Mutating a minibinder against an Alicyclobacillus DUF6385 protein

The target was a DUF6385 domain-containing protein from Alicyclobacillus, possibly a single domain of it. Its site comprised an exposed strand edge with neighbouring strands and loops. Nothing was measured in a lab: all structures and outcomes were computed.

Target: MTRPKIRARRSALIFLEQRYTVLATDEFVPLPLEDISHAVQYVYLIHNTGDADAQVFVQVGTDHESLADDLEGILTIRSNQTTVVTPLRFSKFVRLLYRCADPEKTTKLRIVFQAQILR

Starting binder, 90 residues: RDLLRDQIAEIRETVEEFEQLRRDNFPNERDPDDILIPSIKAPKDAVPETLEAIDEIKREFRDRFNIEIHRVSETSGTILFRIEFTPREQ

Predicted complex (target, then binder):
């Protein structure tokens, strides 16, 4: 049996971006899952455009029922602050969870998921 | 009941504000893909009322958005819904 002839095809890096505008209330809400199974790298960029502190954390896992919190824990994002979140754990899916830190207030976040995908 | 009405009013205001900002900021371009996500809390015994109110929102905005509803958590006595407003291509 001869080995198949391997012809190298150069993979292309594709830049993917998804934007969300969210109203953060007093309970954590997950964003939709993002597929990172083929991502070389990915980030969440989060801008708090409202008047109250926001709190966020990241989960990774294999599906919506098999998710674990990332090691970075809960981050606080002050009004008018922009922060970058990169999960420390590898998995097939990732999602961000967000809330307003003050149970008496709401705030607004602009959240951008960005990934470089090998195809 | 009063909580539901307040939440629905806030969702309407948020959607109209979101639309106005898009018109003001992108008058000559196709909008970037930006999904608006309010949420709504409902006591378990008010879920049918909450879903009816969300259906009214869906009918009101269906020409401008594709709207999806997801049940995202349940705590003692309360269910949290995420509502995703995806602008339609026009």
């Amino acid at each position: 049996m001869t080995r198949p002839k391997i012809r190298a095809r150069r993979s292309a890096l594709i830049f993917l971006e998804q934007r969300y505008t969210v109203l953060a209330t007093d309970e954590f809400v997950p964003l939709p899952l993002e597929d990172i199974s083929h991502a070389v790298q990915y980030v969440y960029l989060i801008h708090n455009t409202g008047d109250a502190d926001a709190q966020v954390f990241v989960q990774v896992g294999t599906d919506h029922e098999s998710l674990a919190d990332d090691l970075e824990g809960i981050l606080t994002i002050r009004s008018n602050q922009t922060t970058v979140v990169t999960p420390l754990r590898f998995s097939k899916f990732v999602r961000l969870l967000y809330r307003c830190a003050d149970p008496e207030k709401t705030t607004k976040l602009r959240i951008v998921f960005q990934a470089q995908i090998l195809r | 009941r009063d909580l539901l009405r307040d939440q629905i009013a806030e969702i309407r205001e948020t959607v109209e504000e979101f639309e106005q900002l898009r018109r003001d900021n992108f008058p000559n371009e196709r909008d970037p893909d930006d999904i608006l996500i309010p949420s709504i809390k409902a006591p378990k015994d008010a879920v049918p009322e909450t879903l009816e109110a969300i259906d009214e929102i869906k009918r009101e905005f269906r020409d401008r958005f594709n709207i999806e509803i997801h049940r995202v958590s349940e705590t003692s006595g309360t269910i949290l819904f995420r509502i995703e407003f995806t602008p339609r291509e026009q």

The binder's first strand paired with target R19 through L23. Its first helix reached target T21, L23 and K108, while its other strands met the target loop from V29 to P32. Each variant was built on and compared with the best so far, called the working design. All mutations were in the binder.

Variant T14→V + I37→S + V72→M gave a large predicted loss in affinity. Binder I37 had packed against target Y20 and V22 and made backbone hydrogen bonds with T21 and L23. Helix residue T14 had grazed target L23, and strand residue V72 had rested on target P30. The variant could not be placed reliably on the target. Small, polar serine plausibly undermined the strand pairing, though the other mutations may have contributed.

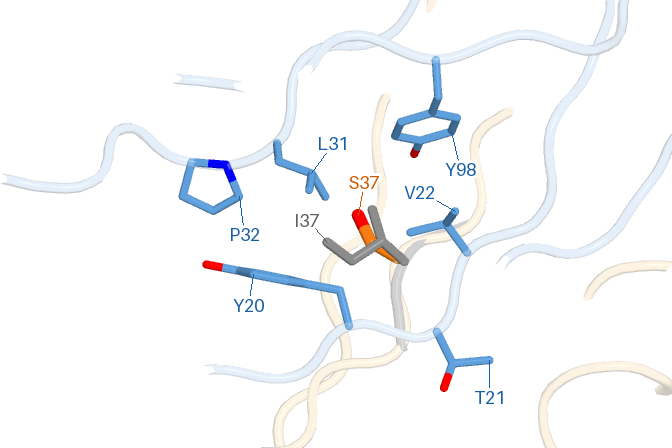
I37→S near target Y20, T21 and V22, with the old side chain gray, the new one orange and target residues blue. In every panel, a dashed line is a polar contact in that particular model; the text follows the consensus of the predictions, so the two can differ.

Carrying E10→D + P32→M, the binder was predicted to bind worse. Helix residue E10 had leaned on target L23, and loop residue P32 on target R19. Neither replacement held a steady contact. Aspartate may have been too short, and methionine lacked proline's backbone rigidity.

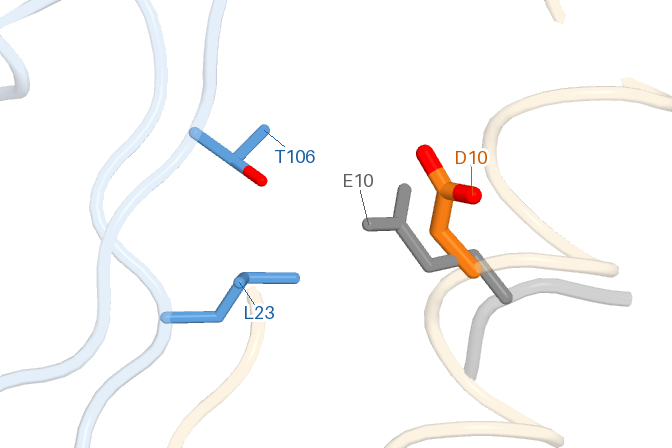
E10→D with target L23 and T106.

Once D33→N + I57→V was in the sequence, predicted affinity was higher, and this became the working design. Loop residue D33 had only brushed target Q18 and R19. N33 hydrogen-bonded to target Q18 and the backbones of E17 and R19, and both it and binder I35 packed on Q18. Asparagine can donate hydrogen bonds that aspartate cannot, making it the likelier contributor, since position 57 in the second helix made no lasting contact.

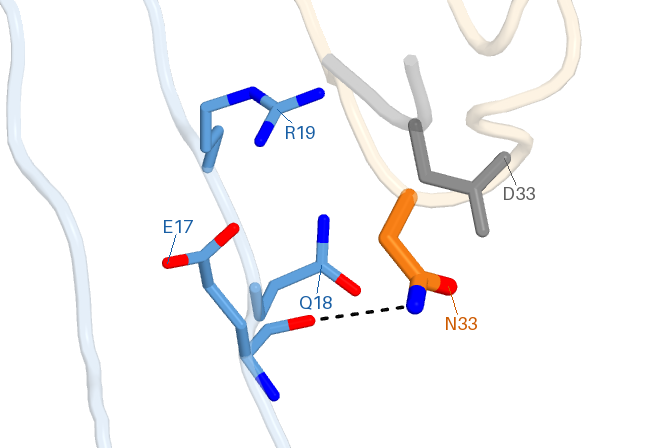
D33→N with target E17, Q18 and R19.

F26→Y + I35→T was predicted to reduce affinity. Loop position 26 lost its packing on target R19. In the first strand, T35 kept the backbone pairing and target Y20 but lost Q18, while binder I37 lost its backbone bond to L23. A smaller, more polar side chain may have supported the strand less well.

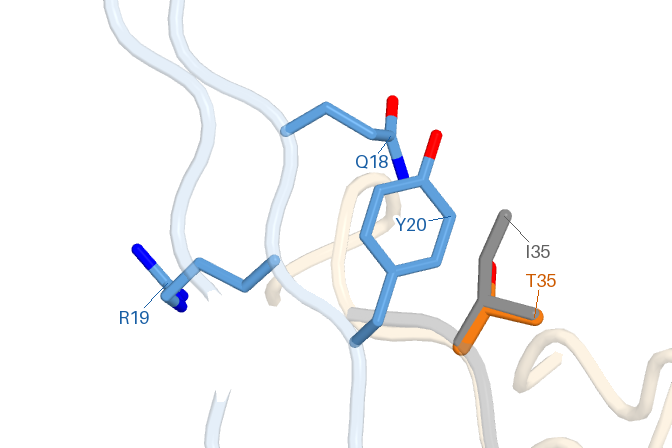
I35→T with target Q18, R19 and Y20.

With E10→R + L21→Y on the binder, predicted binding went up, and both were carried forward. R10 kept target L23 and also reached T106. Further along the helix, Y21 packed on target R110, where leucine had made no steady contact. Binder L80 also picked up target E27. The longer side chains probably extended the interface, though their shares were not separated.

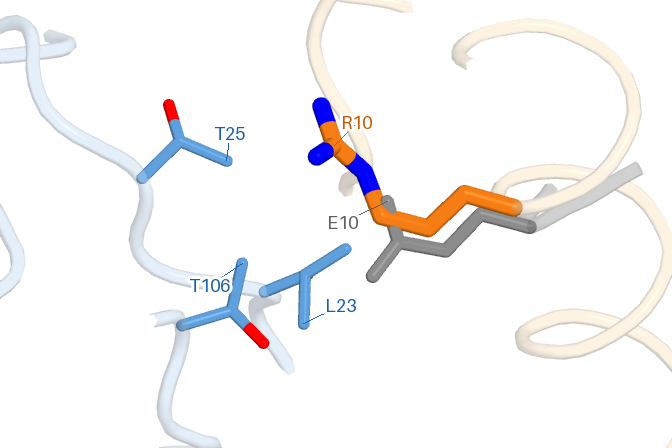
E10→R with target L23, T25 and T106.

Variant T14→S + S73→G + I79→V showed essentially no change in predicted affinity and was set aside. Serine grazed target L23 as threonine had, and strand positions 73 and 79 stayed out of contact.

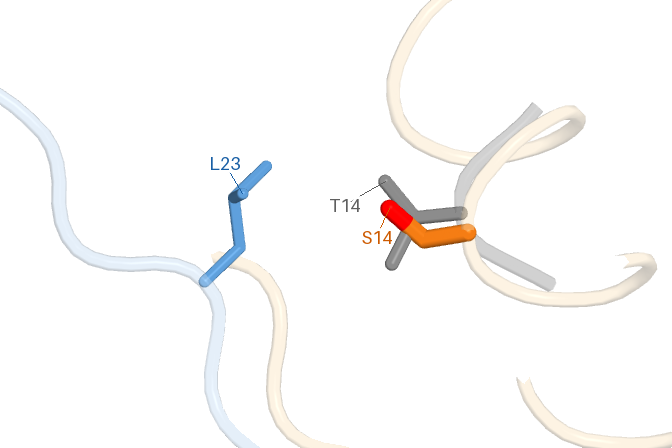
T14→S with target L23.

Carrying Y21→F + I35→L, the binder was expected to bind less well. F21 still lay against target R110. L35 retained the backbone pairing and target Y20 but lost Q18, and binder D34 lost a hydrogen bond to T21. Leucine branches further from the backbone than isoleucine and may have suited this strand less.

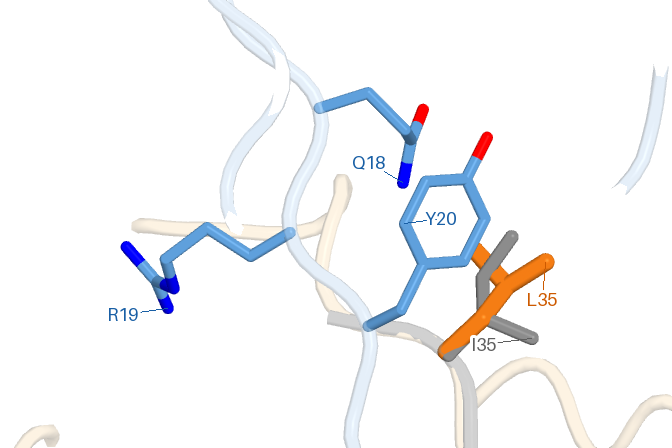
I35→L with target Q18, R19 and Y20.

With D2→L + P38→V + P43→K in place, predicted affinity rose, and all three entered the working design. Positions 2 and 43 made no steady contact before or after. V38 only skimmed target L23, but neighbouring binder S39 gained a hydrogen bond to T25. Proline fits poorly within strands, so replacing it may have allowed a more regular first strand.

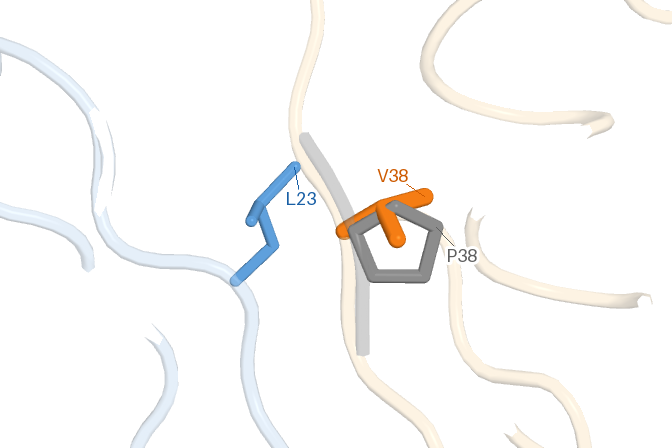
P38→V with target L23.

D34→W + L80→N was predicted to weaken binding. In the first strand, W34 kept target R19 and a hydrogen bond to T21 and added packing on Y20, but lost the bond to T21's backbone. In the third strand, L80 had packed on target E27 and V29, which polar N80 hardly reached. Binder K41 also lost a salt bridge to E27. Either tryptophan's bulk or the looser grip on the loop could have been responsible.

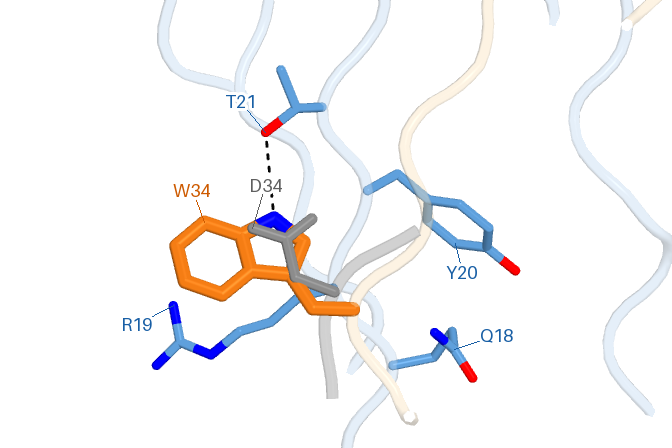
D34→W with target R19, Y20 and T21.

I11→V + F26→Y left predicted binding flat and was not kept. Helix position 11 made no contact, and either ring at 26 now only grazed target R19. Binder N33 lost a hydrogen bond to Q18, and S39 its bond to T25, at no evident cost. This tolerance of Y26 pointed towards I35→T in the earlier loss, although the background had changed.

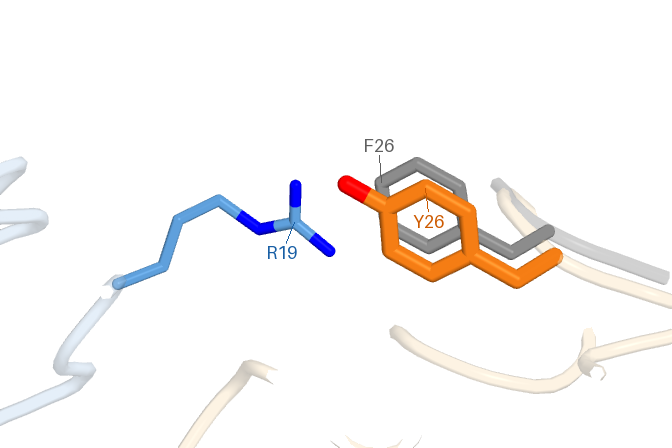
F26→Y with target R19.

Variant D34→E + I40→V brought no appreciable change in predicted affinity and was dropped. Like tryptophan, glutamate traded the bond to target T21's backbone for packing on Y20, so that trade alone seemed not to explain the tryptophan variant. Strand position 40 stayed out of contact, and binder S39 again lost target T25.

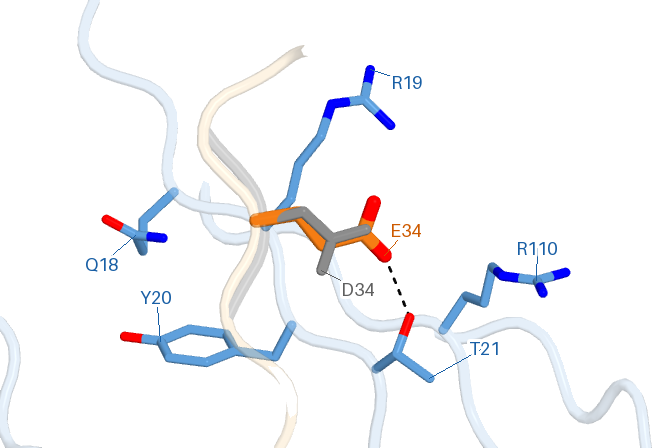
D34→E with target R19, Y20 and T21.

Carrying D34→E + E56→D, the binder was predicted to bind much like the working design, which stood. E34 repeated the same exchange, and position 56 in the second helix made no contact. Either acid appeared acceptable beside target R19 and T21.

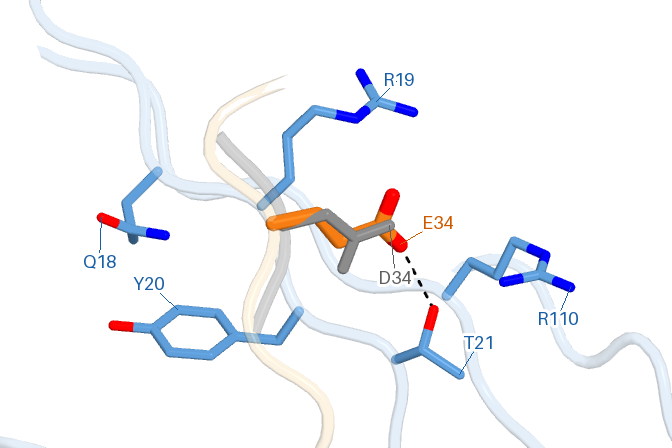
D34→E beside target R19 and T21.

After E17→N + E84→Q, predicted affinity was about the same, and neither was retained. Binder E17 in the first helix had formed a salt bridge with target K108, which neutral asparagine only brushed. Strand position 84 grazed target P32 either way, and binder I35 regained packing on Q18, which had lapsed in the working design. The salt bridge seemed dispensable.

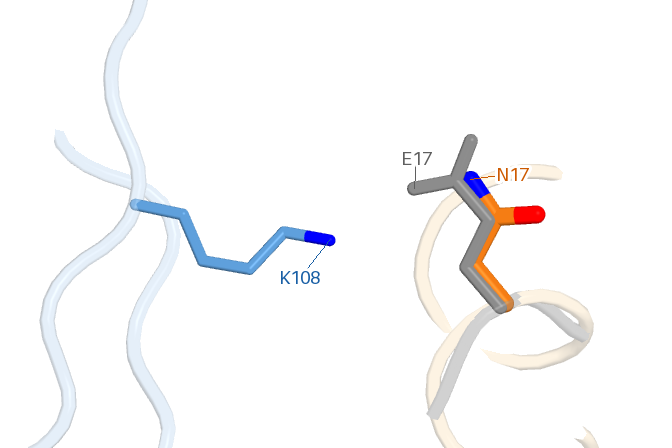
E17→N with target K108.

F18→Y + I37→V was predicted to preserve affinity and was not adopted. Either ring at helix position 18 packed on target T21. V37 lost target Y20 but kept V22 and the backbone pairing, while binder D34 gained a bond to Y20's backbone. Unlike serine, valine retained isoleucine's hydrophobic, beta-branched character, which probably sufficed.

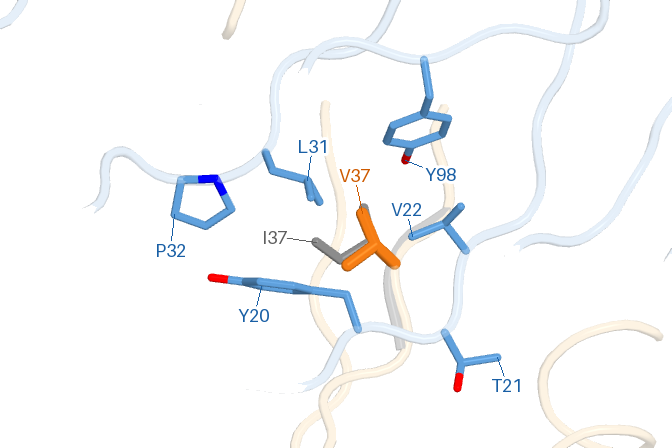
I37→V with target Y20, T21 and V22.

With Y21→F + F26→Y on the binder, modelled binding stayed level and the working design was unchanged. F21 still packed on target R110, and Y26 remained at the fringe of R19. The hydroxyl at 21 appeared unnecessary, making I35→L the likelier cause of the earlier loss with F21.

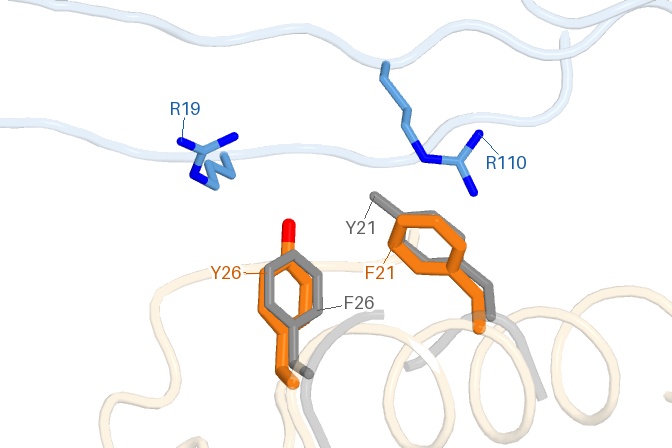
Y21→F and F26→Y with target R19 and R110.

Variant T14→S + D45→G + I69→V produced no clear shift in predicted affinity and was set aside. Position 14 again just grazed target L23, while helix position 45 and strand position 69 stayed off the interface.

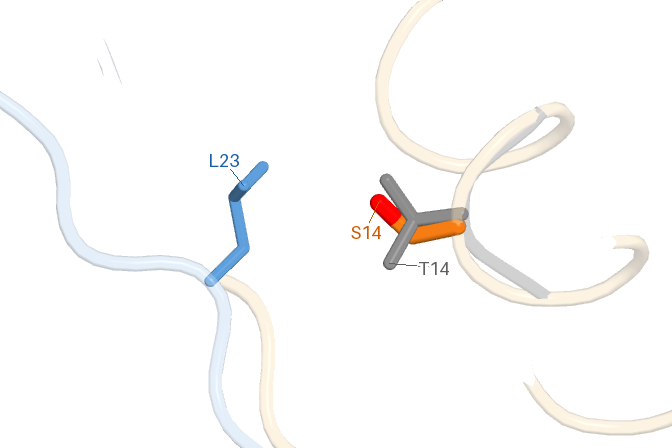
T14→S beside target L23.

Carrying Y21→E + D34→E, the binder was expected to bind about as well as the working design, which stayed. E21 replaced ring packing on target R110 with salt bridges to K108 and R110, and E34 behaved as before. This basic patch seemed to accept either a ring or an acid.

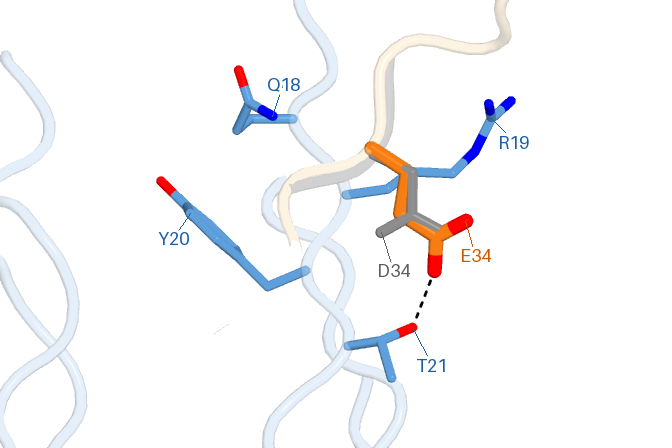
D34→E with target Q18, R19, Y20 and T21.

Once F18→I + I35→A + V72→L was in the sequence, predicted affinity was lower, and the variant was discarded. The three positions still contacted target T21, Y20 and P30, respectively, and A35 kept the backbone pairing. Binder S39 lost target T25, while binder E29 gained a salt bridge to R19. These contacts did not explain the loss, though alanine is smaller and favors strands less than isoleucine.

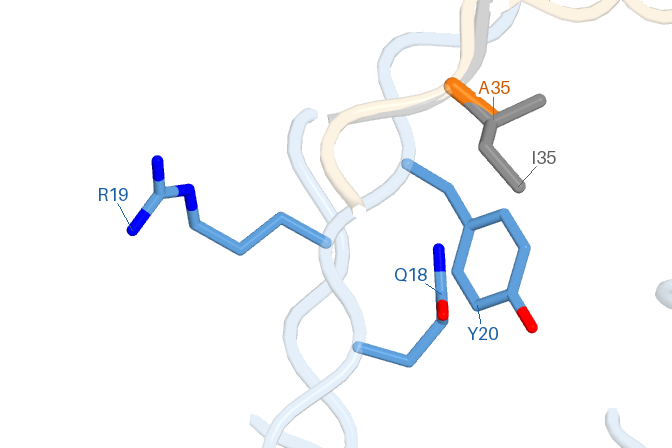
I35→A with target Q18, R19 and Y20.

The best design carried D2→L + E10→R + L21→Y + D33→N + P38→V + P43→K + I57→V. It was predicted to bind far better than the start, with a confidently modelled interface.

Final binder: RLLLRDQIARIRETVEEFEQYRRDNFPNERDPNDILIVSIKAKKDAVPETLEAIDEVKREFRDRFNIEIHRVSETSGTILFRIEFTPREQ

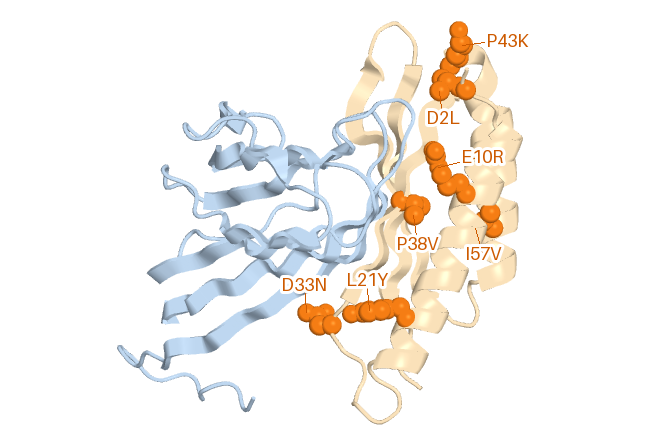
The final complex, with the target pale blue, the binder pale orange and side chains differing from the start as orange spheres.

Overall, the predictions favored a binder strand paired with target R19 through L23, with hydrophobic, beta-branched side chains facing Y20 and V22: isoleucine at 35 and isoleucine or valine at 37. They also favored asparagine at 33 to bond with target E17 through R19, an acid at 34, and no proline at 38 or 43.

On the binder's helix, the preferred designs had a long arginine at 10 reaching target L23 and T106, an aromatic at 18 on T21, and a ring or glutamate at 21 facing R110. Binder V72, L80 and R82 covered the target loop from E27 to P32, with K41 pairing with its acidic D26 and E27.

The predictions argued against threonine, leucine or alanine at binder position 35 and serine at 37. They also cautioned against D10, M32, W34, N80 and larger side chains at 72. Every mutation came with others, so these preferences remained inferences.